# Reading a nanobody's interface with HPr, substitution by substitution

Our starting design was a 123-residue nanobody, modelled with its framework, CDR2 and CDR3 against a largely helical face of the phosphocarrier protein HPr from Gammaproteobacteria. Every structure and binding effect you will meet here was predicted by computation, and none was measured.

The target: MLSKTVEVRNSTGLHARPAACLVKAAKKFSCKVTLHYEGNDINATSMMNIMRAGIKGGKTVEIRCEGDDENEAIQTLTALFRDRFGEAE

The starting nanobody: QVQLQESGGGLVQAGGSLRLSCAASGQTGGIVAMGWFRQAPGKEREFVALITVSDGNTYYADSVQGRFTISRDNAETTVYLQMNSLKPEDTAVYYCAALYRSLGSPNKYTIYWGQGTQVTVSS

This is the structural model for those sequences.
């Protein structure tokens, strides 16, 4: 298992568009991908549960990847958070 | 406090089309997004499509992109899923879902689910 703490840099948080992007990216990997936020584990392939968490901009989350492609997964997903899922703000 | 009523499921041949409807009633002013999810036997419920209320933006799972279209009737808080070019792998129970923002506390959103409507695509 690999993990990395990342900041949600999108000013509107993990709203519908970044959530959809995250789900799409996470589904490309065979490893188990979860987000840990405020004491809860969120399946990163669950669009509804990511949005339900209401994660605002400026908050941090922990990405956890466990499986054969965990190295590639953690790097790819961390880069998505760093790049604000392609949003300017 | 929100009720979702699905309709439009059924049996259809591969290559065919169906249109699902989901009407929301009750305290619908707190709904911020509506969407469709599906569950095939022995599988987990998976995301299909979502539409956000504030801007009407739409989002799709890769498996349905280009074949399915979600839309919303703003006046009646009804969402539709137009399913074209159906494949046997689309066979599932389809659930309508609404993401609701609670008032009066610094809490997370609530998810309301419909009862589901069966879609069966025969080869």
């Amino acid at each position: 298992m690999l993990s990395k703490t990342v900041e949600v840099r999108n000013s509107t948080g993990l709203h519908a568009r970044p959530a959809a992007c995250l789900v799409k990216a996470a589904k490309k990997f065979s490893c188990k991908v979860t987000l840990h936020y405020e004491g809860n584990d969120i399946n990163a392939t669950s669009m509804m549960n990511i949005m339900r968490a209401g994660i605002k901009g400026g908050k941090t989350v922990e990405i956890r990847c466990e499986g054969d492609d965990e190295n590639e997964a953690i790097q790819t997903l961390t880069a998505l958070f760093r790049d604000r899922f392609g949003e300017a703000e | 406090q929100v009720q979702l009523q699905e309709s439009g499921g059924g049996l259809v041949q591969a290559g065919g089309s169906l249109r699902l409807s989901c009407a929301a009633s009750g305290q619908t002013g707190g709904i911020v997004a509506m969407g469709w999810f599906r569950q095939a036997p022995g599988k987990e419920r998976e995301f299909v499509a979502l539409i956000t209320v504030s801007d009407g933006n739409t989002y799709y799972a890769d498996s349905v992109q280009g074949r399915f279209t979600i839309s919303r009737d703003n006046a009646e808080t009804t969402v539709y899923l137009q399913m074209n070019s159906l494949k046997p792998e689309d066979t599932a129970v389809y659930y309508c879902a609404a993401l609701y923002r609670s008032l009066g506390s610094p809490n997370k959103y609530t998810i309301y689910w419909g009862q589901g409507t069966q879609v069966t695509v025969s080869s």

Numbering runs sequentially along each chain, without an antibody scheme, and substitutions always belong to the nanobody.

Picture a greasy patch on HPr, made of Met47, Met48 and Met51. The nanobody's Phe47, Phe37 and Leu50 covered these, respectively. From CDR3, Leu99 lay against target Met48, Met51 and Arg52, Ile111 against Met48 and Arg52, and Tyr109 against Arg52 and Gly54. In CDR2, Tyr59 rested on target Ala16, Arg17 and Ala20. Finally, framework Glu46 and Asp62 formed salt bridges with HPr's Lys27 and Lys24, respectively.

## Y59F, K108L and Y109E

For our first mutant, Y59F, K108L and Y109E, the predicted effect on HPr binding was unfavorable. The model could not place it reliably. Lys108 had made no lasting contact, but both tyrosines had: one lost its hydroxyl, and the other traded its ring for an acid beside target Arg52. We cannot separate their effects.

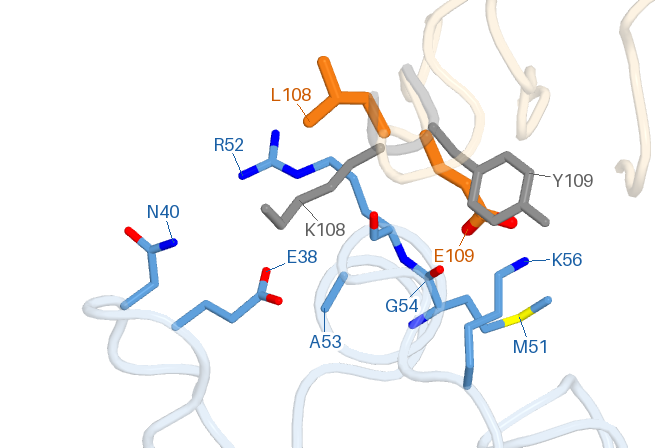
Y109E and K108L near target Arg52, Gly54 and Lys56, with the mutant laid onto the earlier pose, old side chains gray, new ones orange and target residues blue. The close-ups each come from a single predicted structure, whose polar contacts are dashed; the discussion ignores those that don't recur across predictions.

## T110G

With T110G in place, HPr was predicted to be engaged less well than by the best design so far. No dependable pose emerged, although Thr110 had not steadily touched the target. Contacts do not explain this; perhaps glycine loosened CDR3 in this sequence.

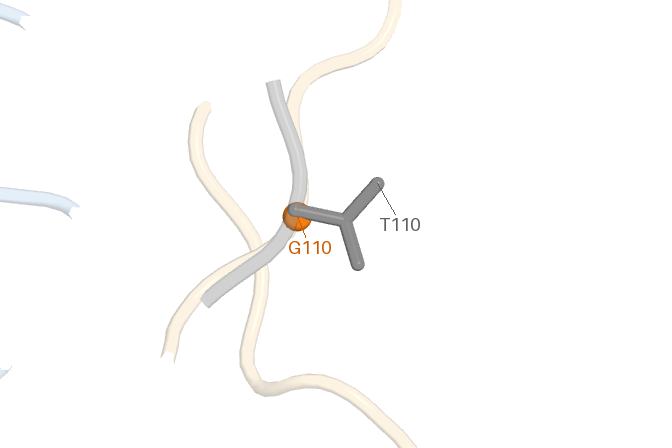
T110G, with no target residue close enough to draw.

## L50K

The computed verdict on L50K was a setback. Leu50 had rested against target Met51, and with lysine the complex became uncertain. Burying a charge against a greasy methionine is costly, which is the likely reason.

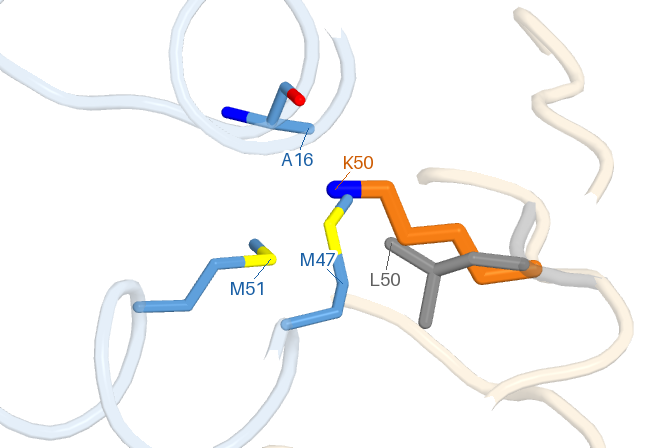
L50K near target Ala16, Met47 and Met51, with the mutant laid onto the earlier pose.

## Y59L

Next came Y59L, and predicted binding worsened. Tyrosine had spanned target Ala16, Arg17 and Ala20, whereas the leucine mutant found no convincing position. Leucine is hydrophobic too, so I would infer that the site suited tyrosine's particular reach and shape.

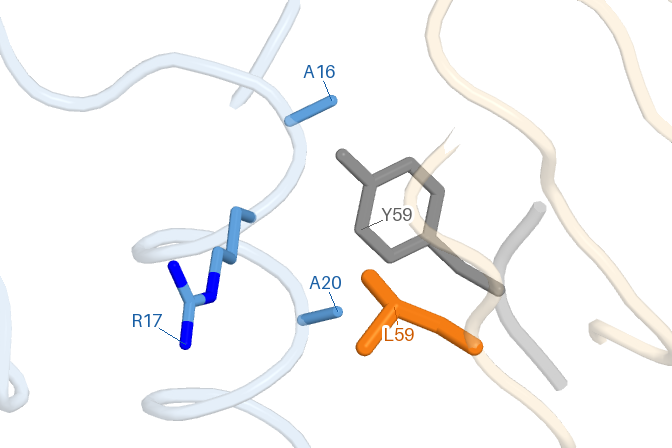
Y59L beside target Ala16, Arg17 and Ala20.

## T52D, Y100A and Y109K

Together, T52D, Y100A and Y109K were favorable for predicted binding, and this mutant became the best design so far. Lys109 kept tyrosine's contact with target Arg52, presumably through its hydrocarbon stem, but not the one with Gly54. The nanobody's Asp52 only grazed target Ala16, as threonine had, and position 100 stayed out of steady contact. The Glu46 salt bridge to target Lys27 was actually lost. These contacts do not explain the gain, and no single substitution can claim it.

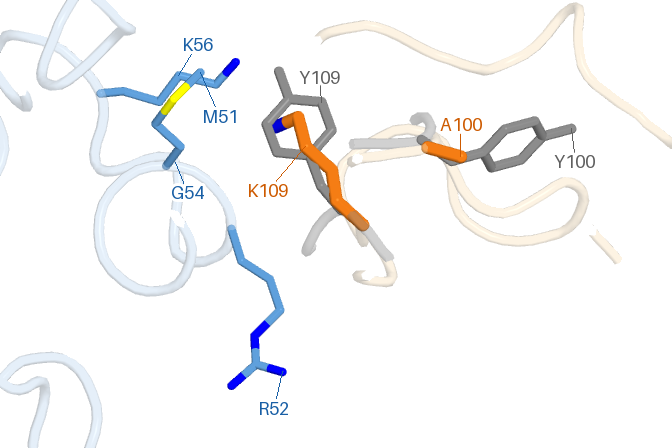
Y109K and Y100A, with target Met51, Arg52, Gly54 and Lys56.

## A100S, N107D and K109Y

Carrying A100S, N107D and K109Y, the nanobody was expected to engage HPr far less well than the best design so far. Its placement was unreliable. Ala100 had held no steady contact, Asn107 had brushed target Lys56, and Lys109 had leaned on Arg52. Notice that an acid near Lys56 sounds attractive, yet this combination gained nothing from it.

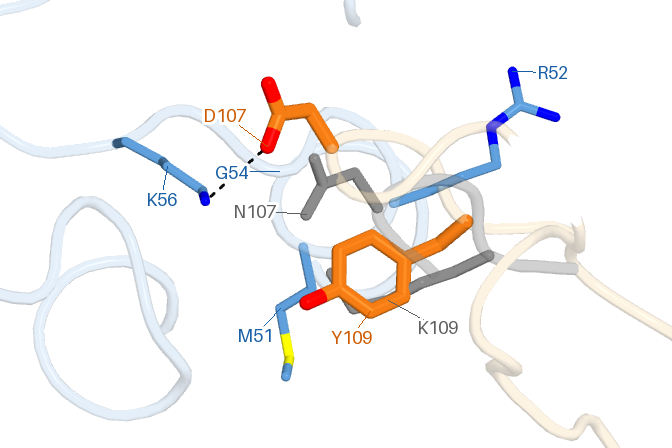
K109Y and N107D, with target Met51, Arg52, Gly54 and Lys56.

## G29S, G30R and S102G

G29S, G30R and S102G added up to a predicted setback. None of these positions touched HPr consistently, before or after. Tyr59 even gained a hydrogen bond to the backbone of target Arg17, so the contacts leave the loss unexplained.

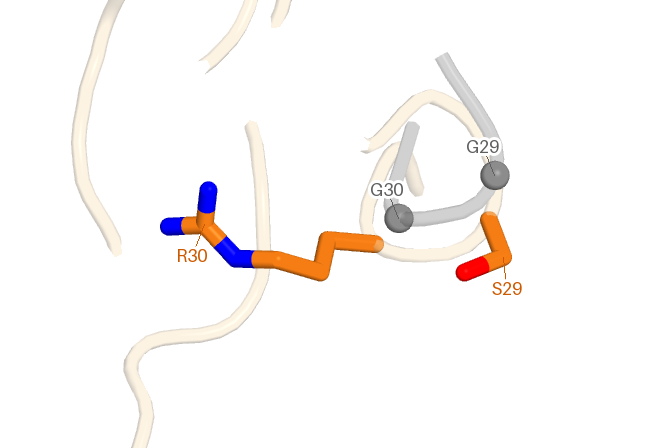
G29S and G30R, with no target residue close enough to draw.

## A33T, L50V, L99Y and K109H

When we came to A33T, L50V, L99Y and K109H, modelled binding worsened sharply. No trustworthy pose remained. Ala33 had skimmed target Met51, and Lys109 had met Arg52. Leu50, by now covering Met47 as well as Met51, was shortened, while Leu99 was enlarged against Met48, Met51 and Arg52. Reshaping both leucines may have spoiled the fit over the methionines.

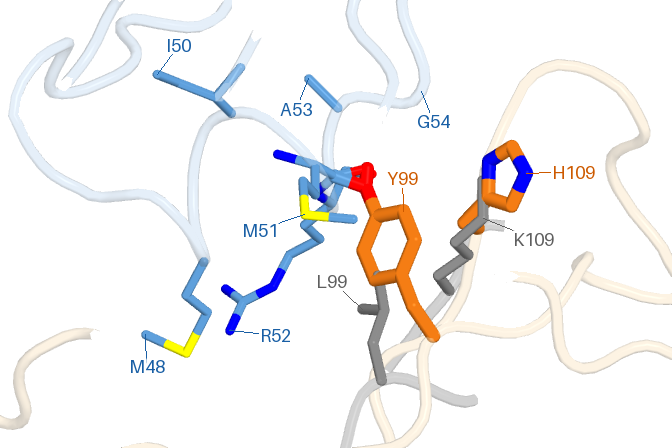
L99Y and K109H, with target Met48, Met51, Arg52 and Gly54.

## Y59H, A98P and L99R

The predicted effect of Y59H, A98P and L99R was strongly unfavorable. The model could not settle on a complex, and there are several suspects. Histidine shortened the ring that had covered target Ala16, Arg17 and Ala20. Proline constrained the backbone where Ala98 had grazed Met48. Arginine brought positive charge to Leu99's place beside the methionines and target Arg52.

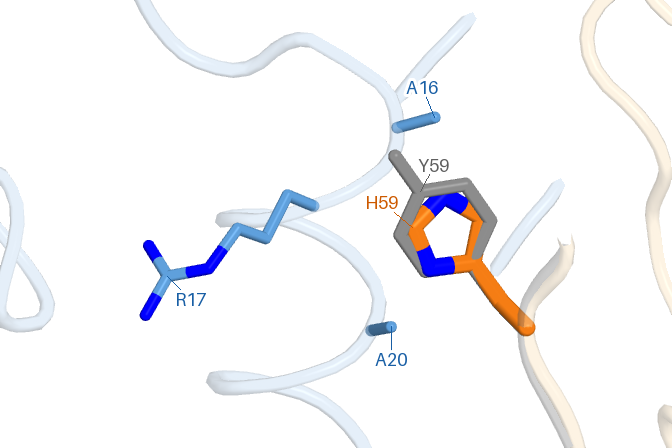
Y59H near target Ala16, Arg17 and Ala20, with the mutant laid onto the earlier pose.

## Y59L in the T52D, Y100A, Y109K background

With Y59L in this newer background, computed engagement fell far below that of the best design so far. Again, tyrosine's contacts with target Ala16, Arg17 and Ala20 gave way to an uncertain pose. Seeing this in both backgrounds strengthens the case that the tyrosine itself mattered.

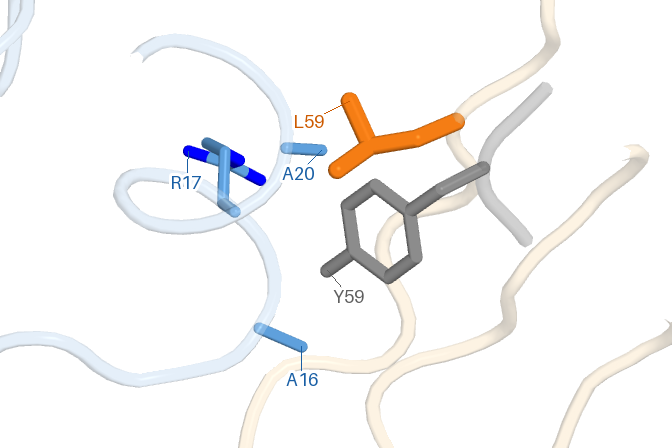
Y59L with target Ala16, Arg17 and Ala20.

## L50R, L99F and N107S

L50R, L99F and N107S amounted to a large predicted setback. The mutant had no reliable placement. Arginine put a charge where Leu50 had met target Met47 and Met51, echoing L50K. But phenylalanine also added bulk at Leu99's site, and serine replaced the asparagine that had brushed target Lys56, so the blame may be shared.

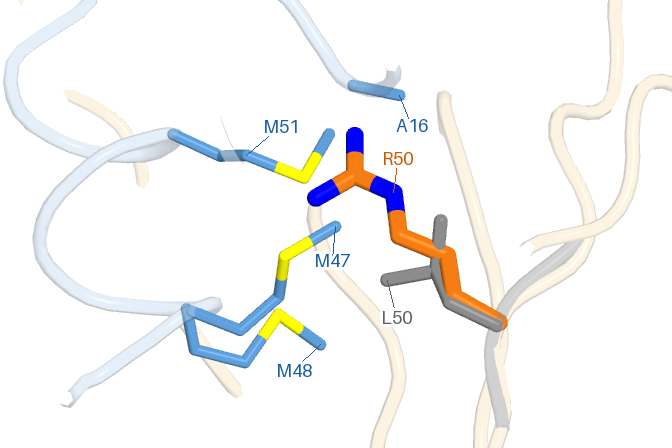
L50R near target Ala16, Met47, Met48 and Met51, with the mutant laid onto the earlier pose.

## V53F

Then came V53F: predicted binding improved, and it was carried forward into the best design so far. Neither valine nor phenylalanine at this CDR2 position steadily touched HPr. Elsewhere, though, Phe37 gained contact with target Met47. The effect was presumably indirect, perhaps a small change in how the framework sat on the methionines.

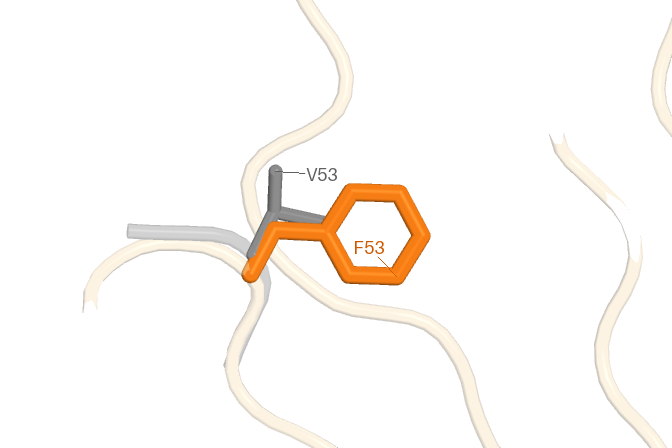
V53F, with no target residue close enough to draw.

## L50I, A97V and A98V

For L50I, A97V and A98V, the computed effect was markedly unfavorable. Here we did have a pose to inspect. Ile50 touched target Met48 in place of leucine's Met47 and Met51. Val97 pressed on Met48, which alanine had only skimmed, while position 98 still just brushed it. Leu99 also picked up Met48, and Lys109 gained a backbone hydrogen bond with target Arg52. However, Phe37 lost target Met47 and Ile111 lost Asn49. My reading is that crowding around Met48 was a poor trade for covering the whole patch.

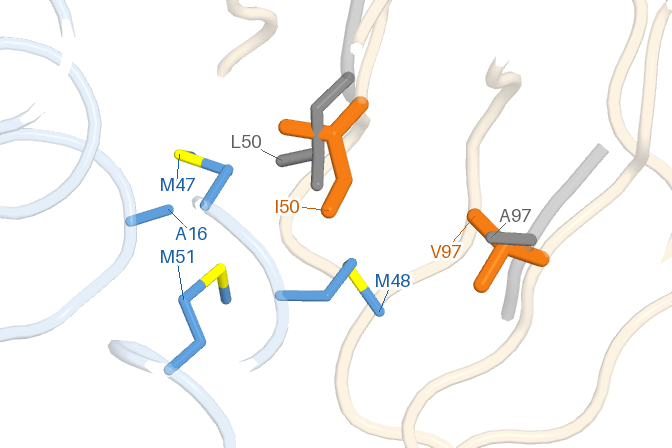
L50I and A97V, with target Ala16, Met47, Met48 and Met51.

## Y59H, A98S, K109R and I111T

With Y59H, A98S, K109R and I111T in place, HPr was predicted to be held less well than by the best design so far. The pose shifted. His59 left tyrosine's site and merely grazed target Met51, Arg52 and Gly54, while Arg109 put like charge close to Arg52. Thr111 only brushed target Ser46 and Met48, where isoleucine had lain against Met48, Asn49 and Arg52. Position 98 kept its faint touch on Met48.

New contacts did appear: the nanobody's Val32 with Arg52, its Phe47 with Ala16, and a salt bridge from its Glu44 to Lys24. Apparently these could not compensate, with Leu50 off target Met47 and Met51, and Asp52 off Ala16.

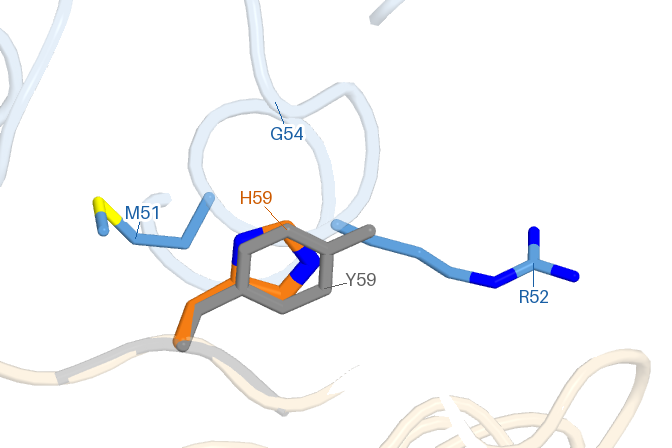
Y59H near target Met51, Arg52 and Gly54, with the old binder laid onto the new pose.

## S105D

S105D came out as a roughly neutral change in predicted binding and was not kept. Neither serine nor aspartate at this CDR3 position made lasting contact with HPr, so the new charge presumably had no partner there.

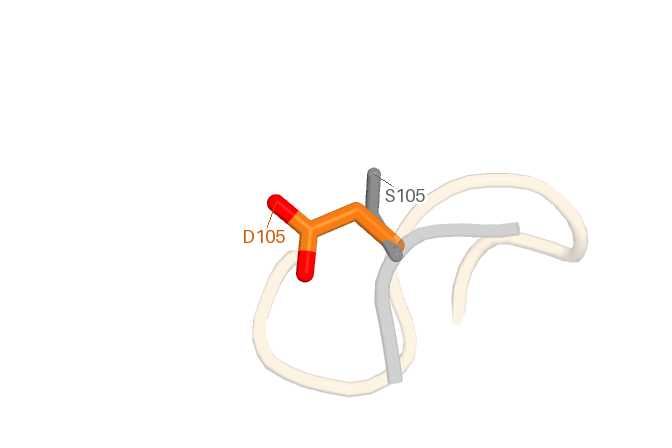
S105D, with no target residue close enough to draw.

## G30L, S54R, G104Y and T110G

With G30L, S54R, G104Y and T110G, modelled binding improved, giving a new best design so far. None of these positions contacted HPr steadily, before or after, so contacts offer no explanation. Remember that T110G alone had hurt the starting design. Either its effect depended on context, or its companions outweighed it.

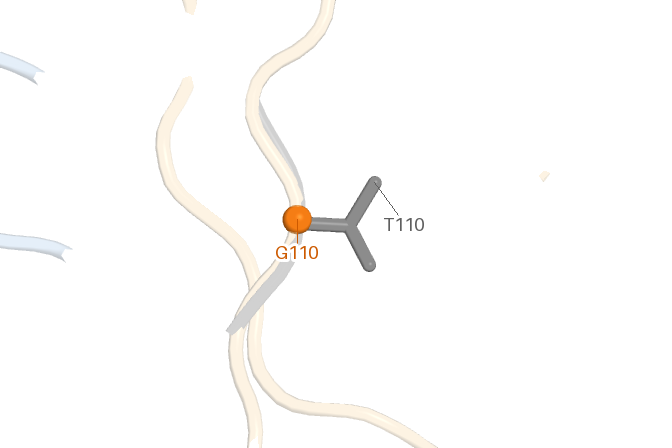
T110G, with no target residue close enough to draw.

## D52G, Y59W, K109Y and I111R

D52G, Y59W, K109Y and I111R were, as a group, strongly unfavorable in the prediction. No credible pose was found. Glycine removed a light touch on target Ala16, tryptophan enlarged the ring at Tyr59's site, and tyrosine replaced the lysine against target Arg52. Arginine put a positive charge where Ile111 had met Met48, Asn49 and Arg52. Any of these might have contributed.

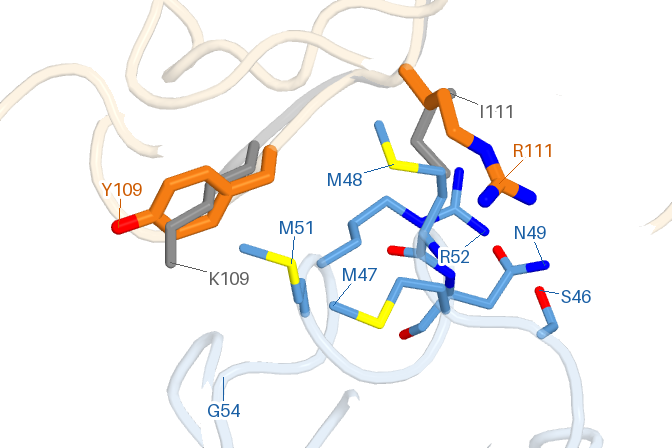
I111R and K109Y near target Met48, Asn49 and Arg52, with the mutant laid onto the earlier pose.

## L99V

With L99V in place, expected engagement was far poorer than for the best design so far. Leu99 had lain against target Met51 and Arg52, and valine left the complex uncertain. Valine is shorter and branches nearer the backbone. Since larger residues here also appeared only in poorer mutants, I would infer a need for leucine's particular fit.

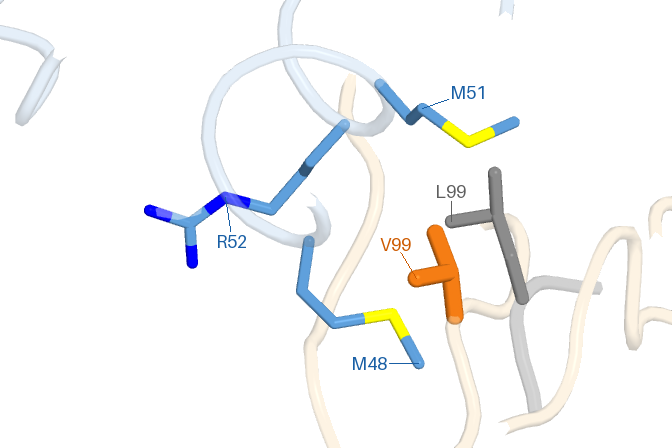
L99V beside target Met48, Met51 and Arg52.

## The final design and what HPr wants

The best design overall carried G30L, T52D, V53F, S54R, Y100A, G104Y, Y109K and T110G: QVQLQESGGGLVQAGGSLRLSCAASGQTGLIVAMGWFRQAPGKEREFVALIDFRDGNTYYADSVQGRFTISRDNAETTVYLQMNSLKPEDTAVYYCAALARSLYSPNKKGIYWGQGTQVTVSS

Its predicted binding was far better than at the start, and its interface was modelled with confidence. The Glu46 salt bridge to target Lys27 was present again, and Ala97 and Trp113 lay against target Met48.

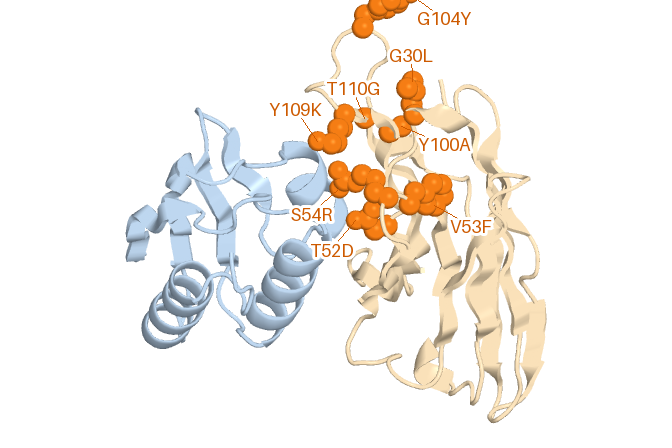
The final complex, with HPr pale blue, the nanobody pale orange and side chains that differ from the start as orange spheres.

So what did the predictions favor? Above all, they favored well-fitted hydrophobic cover for target Met47, Met48 and Met51, supplied by the nanobody's Phe37, Phe47, Leu50, Ala97, Leu99, Ile111 and Trp113. They favored tyrosine at 59, across target Ala16, Arg17 and Ala20. The evidence was clearest for Leu50, Tyr59 and Leu99, where single substitutions hurt and every mutant that replaced them fared worse.

At the rim, the favored design kept the acids Glu46 and Asp62 opposite target Lys27 and Lys24, and Lys109 alongside target Arg52, though none of these was tested alone. Most retained substitutions lay outside steady contact, which suggests that the surrounding loops were the place to explore.

The predictions argued against putting charge on the methionine patch, resizing the side chains that already fitted, and accepting a new hydrogen bond or salt bridge at the cost of that hydrophobic cover.